Interviewer: The target is a glycoprotease family protein from Cyanophyceae: MSLVRWILGIHTTTPVLGLALLPLEPGLGETRSQSWWLDREMAAQLHPCLKVFLAGQAWSQIAGIAVALGPGSFTGSRLGVSVARLLGQQLGIPVFGYSALAVLARQVWQEQGSPPQPLTVAVQMDAKRGERYGGVYRVTEEGVAAEVADRLWEEEAWQATLRQWPQALSVNAADFVDSAPVVALAELARADFRAGLRPQWQEVLPLYGRQPPIDLRGLNRTPPPQRERSAPSSR

The starting minibinder is: DDKIDKSIDKLFEALEKAQKMKEDEEHKYLKKYVKKNNKDGLVDEEEVLKDLMKIVEIYKEINEDIKEEERKER

In silico complex, binder last:
Amino acid sequence: MSLVRWILGIHTTTPVLGLALLPLEPGLGETRSQSWWLDREMAAQLHPCLKVFLAGQAWSQIAGIAVALGPGSFTGSRLGVSVARLLGQQLGIPVFGYSALAVLARQVWQEQGSPPQPLTVAVQMDAKRGERYGGVYRVTEEGVAAEVADRLWEEEAWQATLRQWPQALSVNAADFVDSAPVVALAELARADFRAGLRPQWQEVLPLYGRQPPIDLRGLNRTPPPQRERSAPSSR
Amino acid sequence: DDKIDKSIDKLFEALEKAQKMKEDEEHKYLKKYVKKNNKDGLVDEEEVLKDLMKIVEIYKEINEDIKEEERKER
Repeated sequence: MSLVRWILGIHTTTPVLGLALLPLEPGLGETRSQSWWLDREMAAQLHPCLKVFLAGQAWSQIAGIAVALGPGSFTGSRLGVSVARLLGQQLGIPVFGYSALAVLARQVWQEQGSPPQPLTVAVQMDAKRGERYGGVYRVTEEGVAAEVADRLWEEEAWQATLRQWPQALSVNAADFVDSAPVVALAELARADFRAGLRPQWQEVLPLYGRQPPIDLRGLNRTPPPQRERSAPSSR
Repeated sequence: DDKIDKSIDKLFEALEKAQKMKEDEEHKYLKKYVKKNNKDGLVDEEEVLKDLMKIVEIYKEINEDIKEEERKER
């Protein structure tokens, strides 16, 4: 018989390192998470923190790795993704990458009491003068689906997009720079793993400012139910 | 299990050693490490080497940023 299997979450896109260990089967083990405010110490401390966090845990029990791709700290995003890729390669396990904005949407859903009905969350992050990252997400127990995929927006275009989603709860990532929503991150990966997705580590790349938006291909997606002709692009 | 745990520890030890090396020594060291750990030929050695070098580069960039901040405090 195999021991309990786990999803390892690694969140490095803010000054806070977040690590989480979630059982693949809810109820067969307890979720653990820990955070460290590391800022510029992130690279020097990631491995020591992993060793302490995973003390007593066999790596062979890790069935998948979840990593936040960014946007956020440039160095932190590169570090987290690179380490997740290497661990995935070394262990022969899938690596699940998510937009830091999608992860925040999941975190917000949890903070709203994990409602049983879908919650629409619009998440934005300042990129530079006149621009911002933004996406609109539909959050359920099963995960996060992008109604409007992450992208870099001119301010006016983002505001126009928000007007198409008046029911969305609007959130600014700036309010979360001192946190690492790593449990939310790992929950997204667990849901995708249980849905049968096994993304290869080679496919996981950090999200940089002007890179194409991340498409959450492992999640079932539907267009917005209203104003079908004005719906965002498909996946 | 115990073999996999040691392999992960060795990975991080190799990264720690490599980040202290000069660039030409770093590349040779990491290339040797990848070959040593791919006896079965199951991984793309060049792709893994690129990822290891990216991590070392990130470590060095962070160390340079720390040194620059300390210089500015004067």

Where do they meet?

Designer: Binder helices 1 and 3 cover a mostly helical site, where the target's hydrophobic Leu79, Val83 and Leu86 lie beside its charged Arg78 and Arg85. Structures and binding effects alike are computed, not measured.

Interviewer: The first round changes the binder's aspartate 1 to lysine, phenylalanine 12 to tyrosine and isoleucine 66 to methionine.

Designer: On the target, the aspartate hydrogen-bonds to Ser60, the phenylalanine touches His47 and Val83, and the isoleucine meets Arg40. Computed binding drops sharply. No reliable pose emerges to show why.

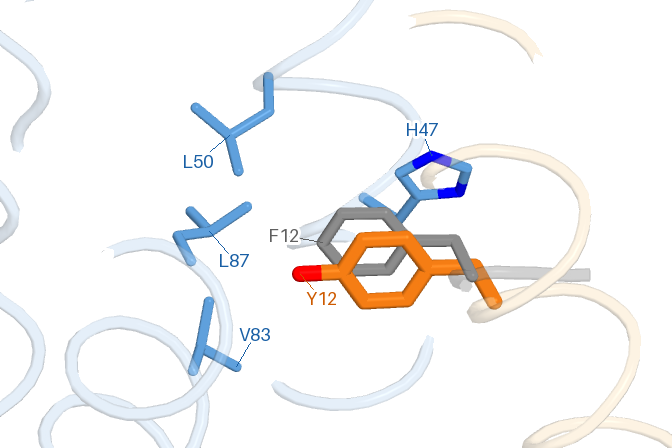
Phenylalanine 12 (gray) to tyrosine (orange), with target His47 and Val83 in blue. Only one of the repeated predictions is pictured each time, with dashes for its possible hydrogen bonds; the text follows the consensus of the predictions, so the two can differ.

Interviewer: What about isoleucine 62 to methionine, against target Ala43 and Thr75?

Designer: That is expected to help, and becomes the incumbent, the design to build on. Methionine adds target Met42, probably through its longer, flexible reach.

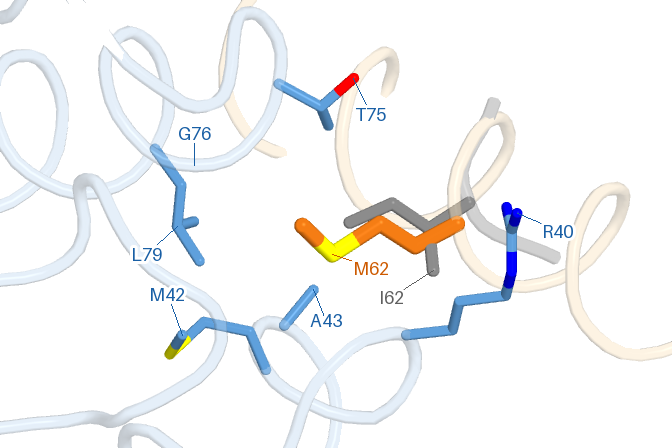
Isoleucine 62 to methionine, near target Met42, Ala43 and Thr75.

Interviewer: Isoleucine 8 to valine, with leucine 52 to proline?

Designer: The isoleucine contacts target Trp59, Leu87 and Leu91; the leucine, Leu86. Computed binding goes far down, leaving the binder's placement uncertain. Proline may disrupt helix 3.

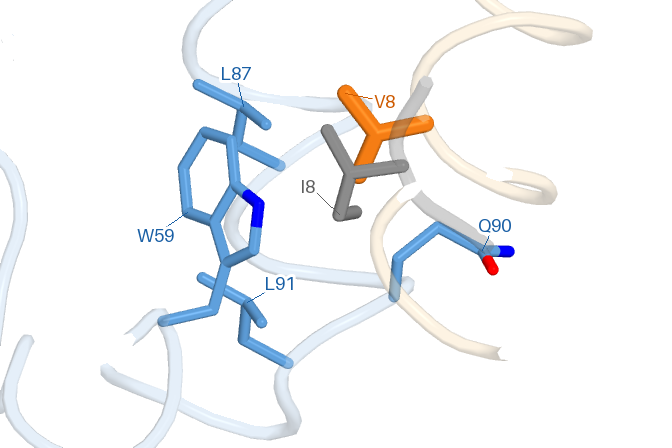
Isoleucine 8 to valine, among target Trp59, Leu87 and Leu91.

Interviewer: Leucine 11 to lysine and aspartate 51 to arginine?

Designer: The leucine touches target Leu86, and the aspartate salt-bridges Arg85. The pair is expected to hurt badly. No dependable pose forms; positive charges plausibly suit neither a greasy patch nor an arginine.

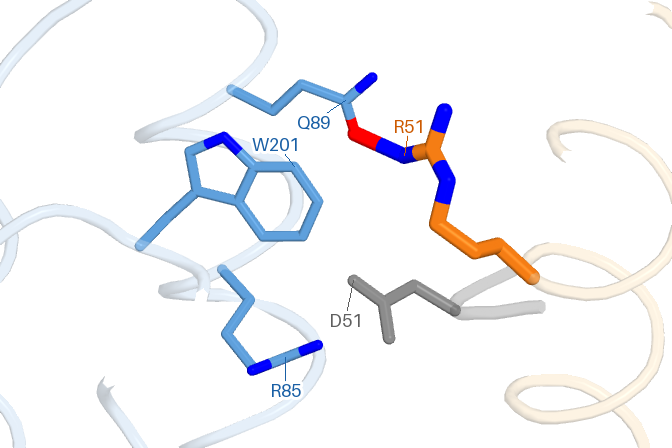
Aspartate 51 to arginine, beside target Arg85.

Interviewer: And aspartate 51 to tryptophan with leucine 52 to valine, facing target Arg85 and Leu86?

Designer: Computed binding falls steeply. Tryptophan lies against target Ser82, Arg85 and Trp201, while valine only grazes Leu86. The added bulk apparently cannot offset the lost salt bridge and looser packing.

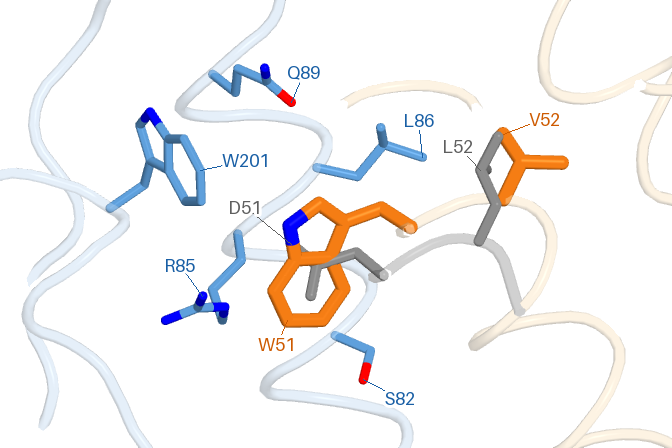
Aspartate 51 to tryptophan and leucine 52 to valine, near target Arg85 and Leu86.

Interviewer: Aspartate 44 to tyrosine, aspartate 51 to asparagine and leucine 52 to valine?

Designer: Binder Asp44 brushes target Gln89; the others hold Arg85 and Leu86. This is expected to hurt greatly. Tyrosine finds no lasting partner, valine keeps Leu86, and asparagine hydrogen-bonds to Gln89. The missing salt bridge is again a suspect.

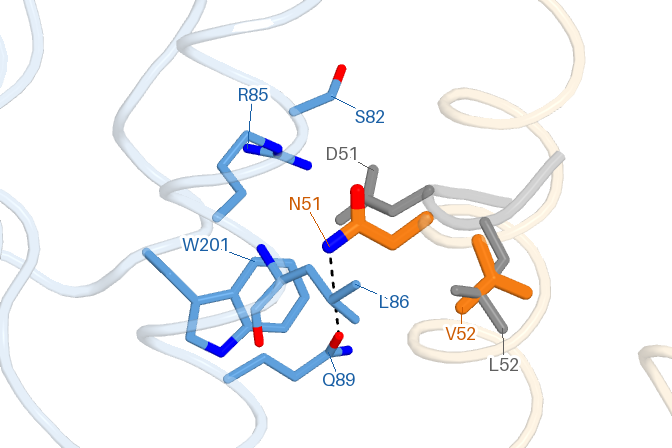
Aspartate 51 to asparagine and leucine 52 to valine, near target Arg85, Leu86 and Gln89.

Interviewer: Aspartate 44 to leucine, leucine 52 to isoleucine and methionine 62 to leucine?

Designer: The first two border target Gln89 and Leu86; methionine spans Met42, Ala43 and Thr75. Computed binding goes down heavily. Binder Leu62 retains only Ala43, so shorter reach may contribute.

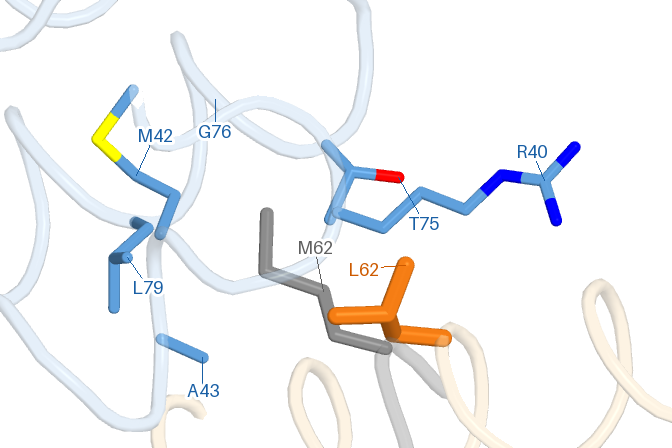
Methionine 62 to leucine, near target Met42, Ala43 and Thr75.

Interviewer: Phenylalanine 12 to tyrosine, isoleucine 58 to valine and tyrosine 59 to leucine?

Designer: The phenylalanine meets target His47 and Val83; the isoleucine, Arg78 and Leu79; the tyrosine, Ala43. These changes are expected to hurt severely. Without a trustworthy pose, the cause stays unclear.

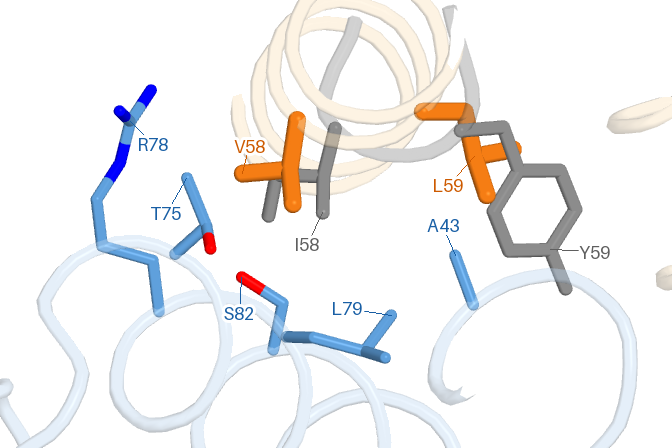
Isoleucine 58 to valine and tyrosine 59 to leucine, near target Ala43 and Leu79.

Interviewer: Isoleucine 4 to leucine and serine 7 to arginine?

Designer: The isoleucine skims target Trp59, Ser60 and Leu91; the serine has no steady partner. Computed binding goes up, and both changes are kept. Leucine settles against all three, perhaps fitting better, while arginine brushes Gln90. Either could be responsible.

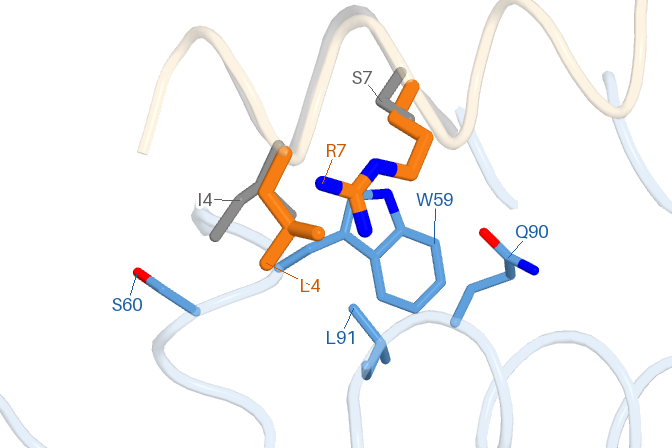
Isoleucine 4 to leucine and serine 7 to arginine, near target Trp59 and Gln90.

Interviewer: Aspartate 9 to valine, leucine 11 to methionine and glutamate 47 to glutamine?

Designer: The aspartate grazes target His47 and Lys51, the leucine contacts Leu86 and Gln90, and the glutamate meets Trp201. This round is expected to hurt. Valine loses those faint contacts and the others keep theirs, which explains little.

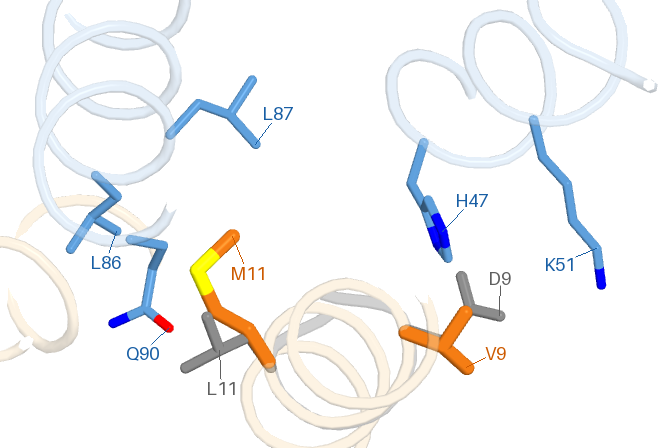
Leucine 11 to methionine and aspartate 9 to valine, near target Leu86 and His47.

Interviewer: Valine 43 to isoleucine and aspartate 65 to lysine?

Designer: The valine rests on target Gln89; the aspartate just reaches Arg40. Computed binding holds about level, so the incumbent stays. Isoleucine sits more loosely and lysine hydrogen-bonds to target Thr75, possibly an even trade.

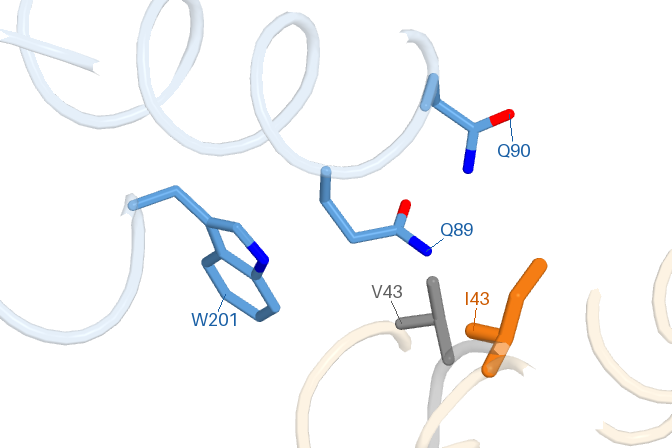
Valine 43 to isoleucine, beside target Gln89 and Gln90.

Interviewer: Phenylalanine 12 to tyrosine, glutamate 47 to aspartate and glutamate 61 to lysine?

Designer: The ring touches target His47 and Val83, the first glutamate meets Trp201, and the second salt-bridges Arg78. Computed binding plunges. Tyrosine loses Val83 and lysine loses the bridge; a polar hydroxyl and a reversed charge may both cost.

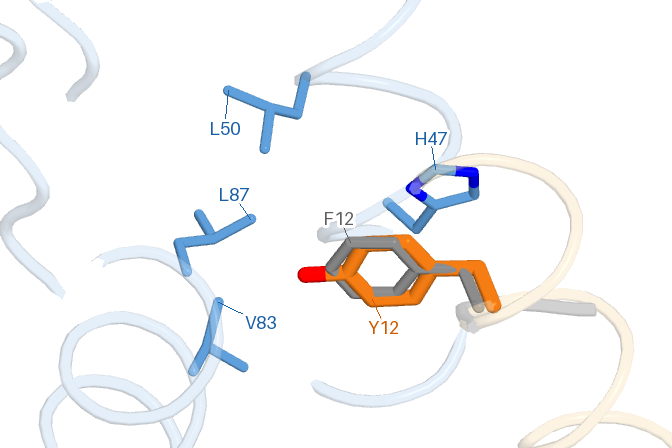
Phenylalanine 12 to tyrosine, near target His47 and Val83.

Interviewer: What about just phenylalanine 12 to leucine, at target His47 and Val83?

Designer: Even alone, it is expected to hurt greatly. Leucine keeps only His47, and binder Leu4 and Ile8 lose some packing. The ring probably helps seat helix 1.

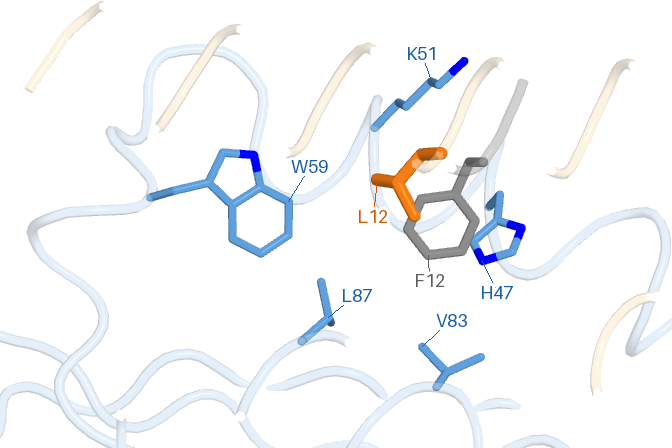
Phenylalanine 12 to leucine, near target His47, Val83 and Leu87.

Interviewer: Aspartate 51 to glutamate and isoleucine 58 to valine?

Designer: The aspartate pairs with target Arg85; the isoleucine lies on Arg78 and Leu79. Computed binding hardly moves, and neither change is kept. Those contacts survive, suggesting charge matters more than length at binder position 51.

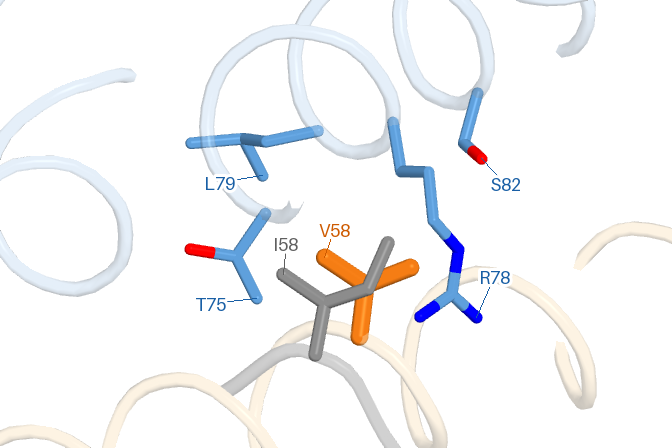
Isoleucine 58 to valine, beside target Arg78 and Leu79.

Interviewer: Valine 48 to alanine, where the valine lightly touches target Gln89 and Gln90?

Designer: Little difference is expected, and the incumbent stands. Alanine skims target Leu86 and Gln89, so this side chain seems peripheral.

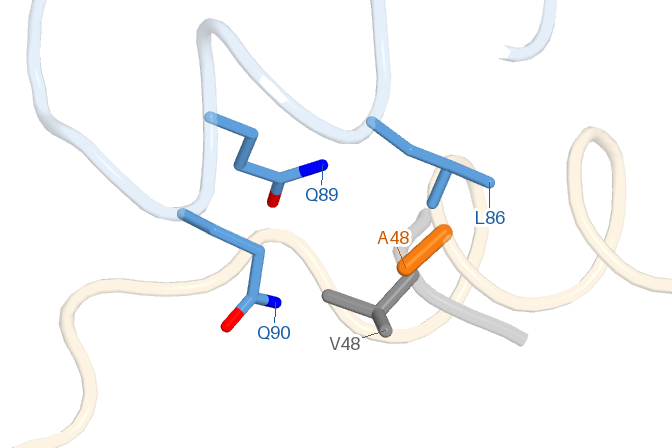
Valine 48 to alanine, near target Leu86 and Gln89.

Interviewer: Valine 48 to alanine, isoleucine 55 to valine and methionine 62 to isoleucine?

Designer: Besides the valine's light contacts, the isoleucine covers target Ser82, Val83 and Leu86; the methionine, Met42, Ala43, Thr75 and Leu79. Computed binding goes down. Val83, Met42 and Leu79 slip from those positions' reach, probably because the replacements are shorter.

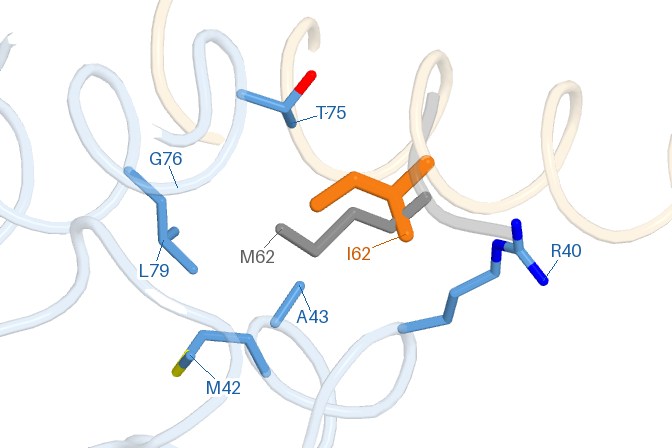
Methionine 62 to isoleucine, near target Met42 and Leu79.

Interviewer: Isoleucine 8 to serine, phenylalanine 12 to methionine and glutamate 61 to leucine?

Designer: The first two cover target Trp59, Leu87, Leu91, His47 and Val83; the glutamate pairs with Arg78. Computed binding goes far down, with no credible pose. Losing hydrophobic bulk and a complementary charge is a plausible cause.

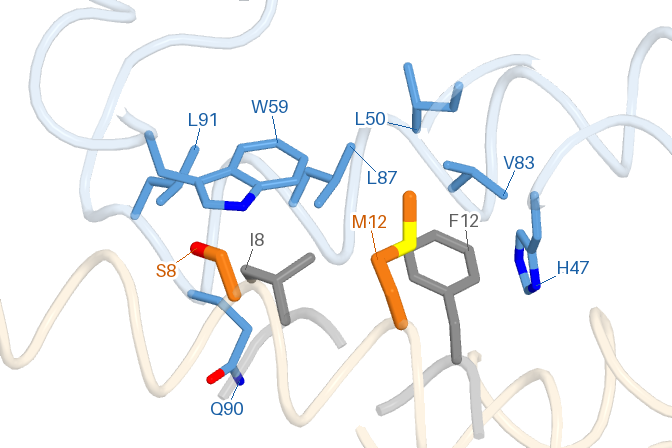
Phenylalanine 12 to methionine and isoleucine 8 to serine, near target His47 and Trp59.

Interviewer: Valine 48 to alanine, tyrosine 59 to methionine and aspartate 65 to lysine?

Designer: The valine skims target Gln89 and Gln90, the tyrosine contacts Ala43 and Leu79, and the aspartate grazes Arg40. The combination is expected to help and becomes the incumbent. Methionine keeps Ala43, lysine lies along Arg40, and binder Asp44 engages target Gln89 and Trp201, though binder Phe12 loses Val83. The interface may resettle as a whole; no single change earns the credit.

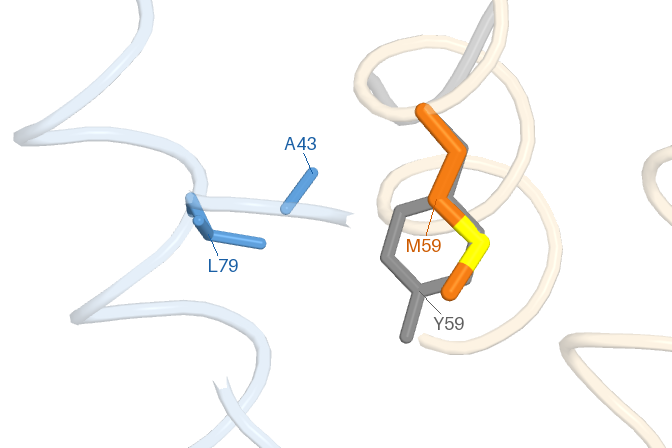
Tyrosine 59 to methionine, beside target Ala43 and Leu79.

Interviewer: Which design comes out best?

Designer: That one, with predicted binding far above the start: DDKLDKRIDKLFEALEKAQKMKEDEEHKYLKKYVKKNNKDGLVDEEEALKDLMKIVEIMKEMNEKIKEEERKER

It carries Leu4, Arg7, Ala48, Met59, Met62 and Lys65.

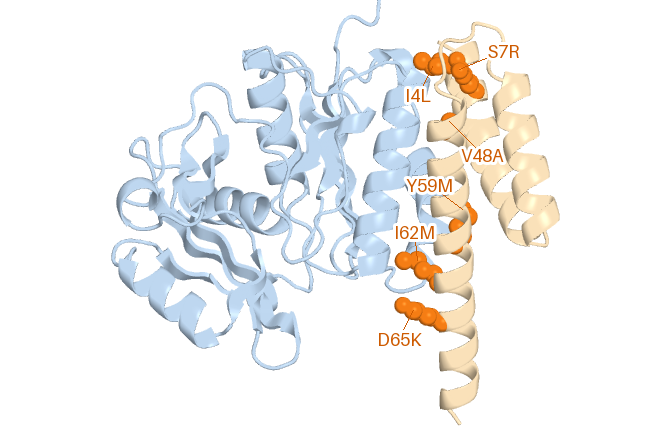
The final complex, with the target pale blue, the binder pale orange and changed side chains as orange spheres.

Interviewer: So what does this target want?

Designer: The predictions favor close hydrophobic packing flanked by acids. The clearest cases are the binder's Phe12, against target His47, and its long, flexible Met62, against target Met42, Ala43 and Thr75. Grouped changes also support binder Leu4 and Ile8 on target Trp59 and Leu91, and binder Leu52 and Ile55 along target Ser82, Val83 and Leu86. Acids at binder positions 51 and 61 suit target Arg85 and Arg78, while binder position 48 can be small.

The predictions argue against replacing the binder's Phe12, removing those acids, shortening its side chains at 8, 55 or 62, putting charge against target Leu86, or placing proline within binder helix 3.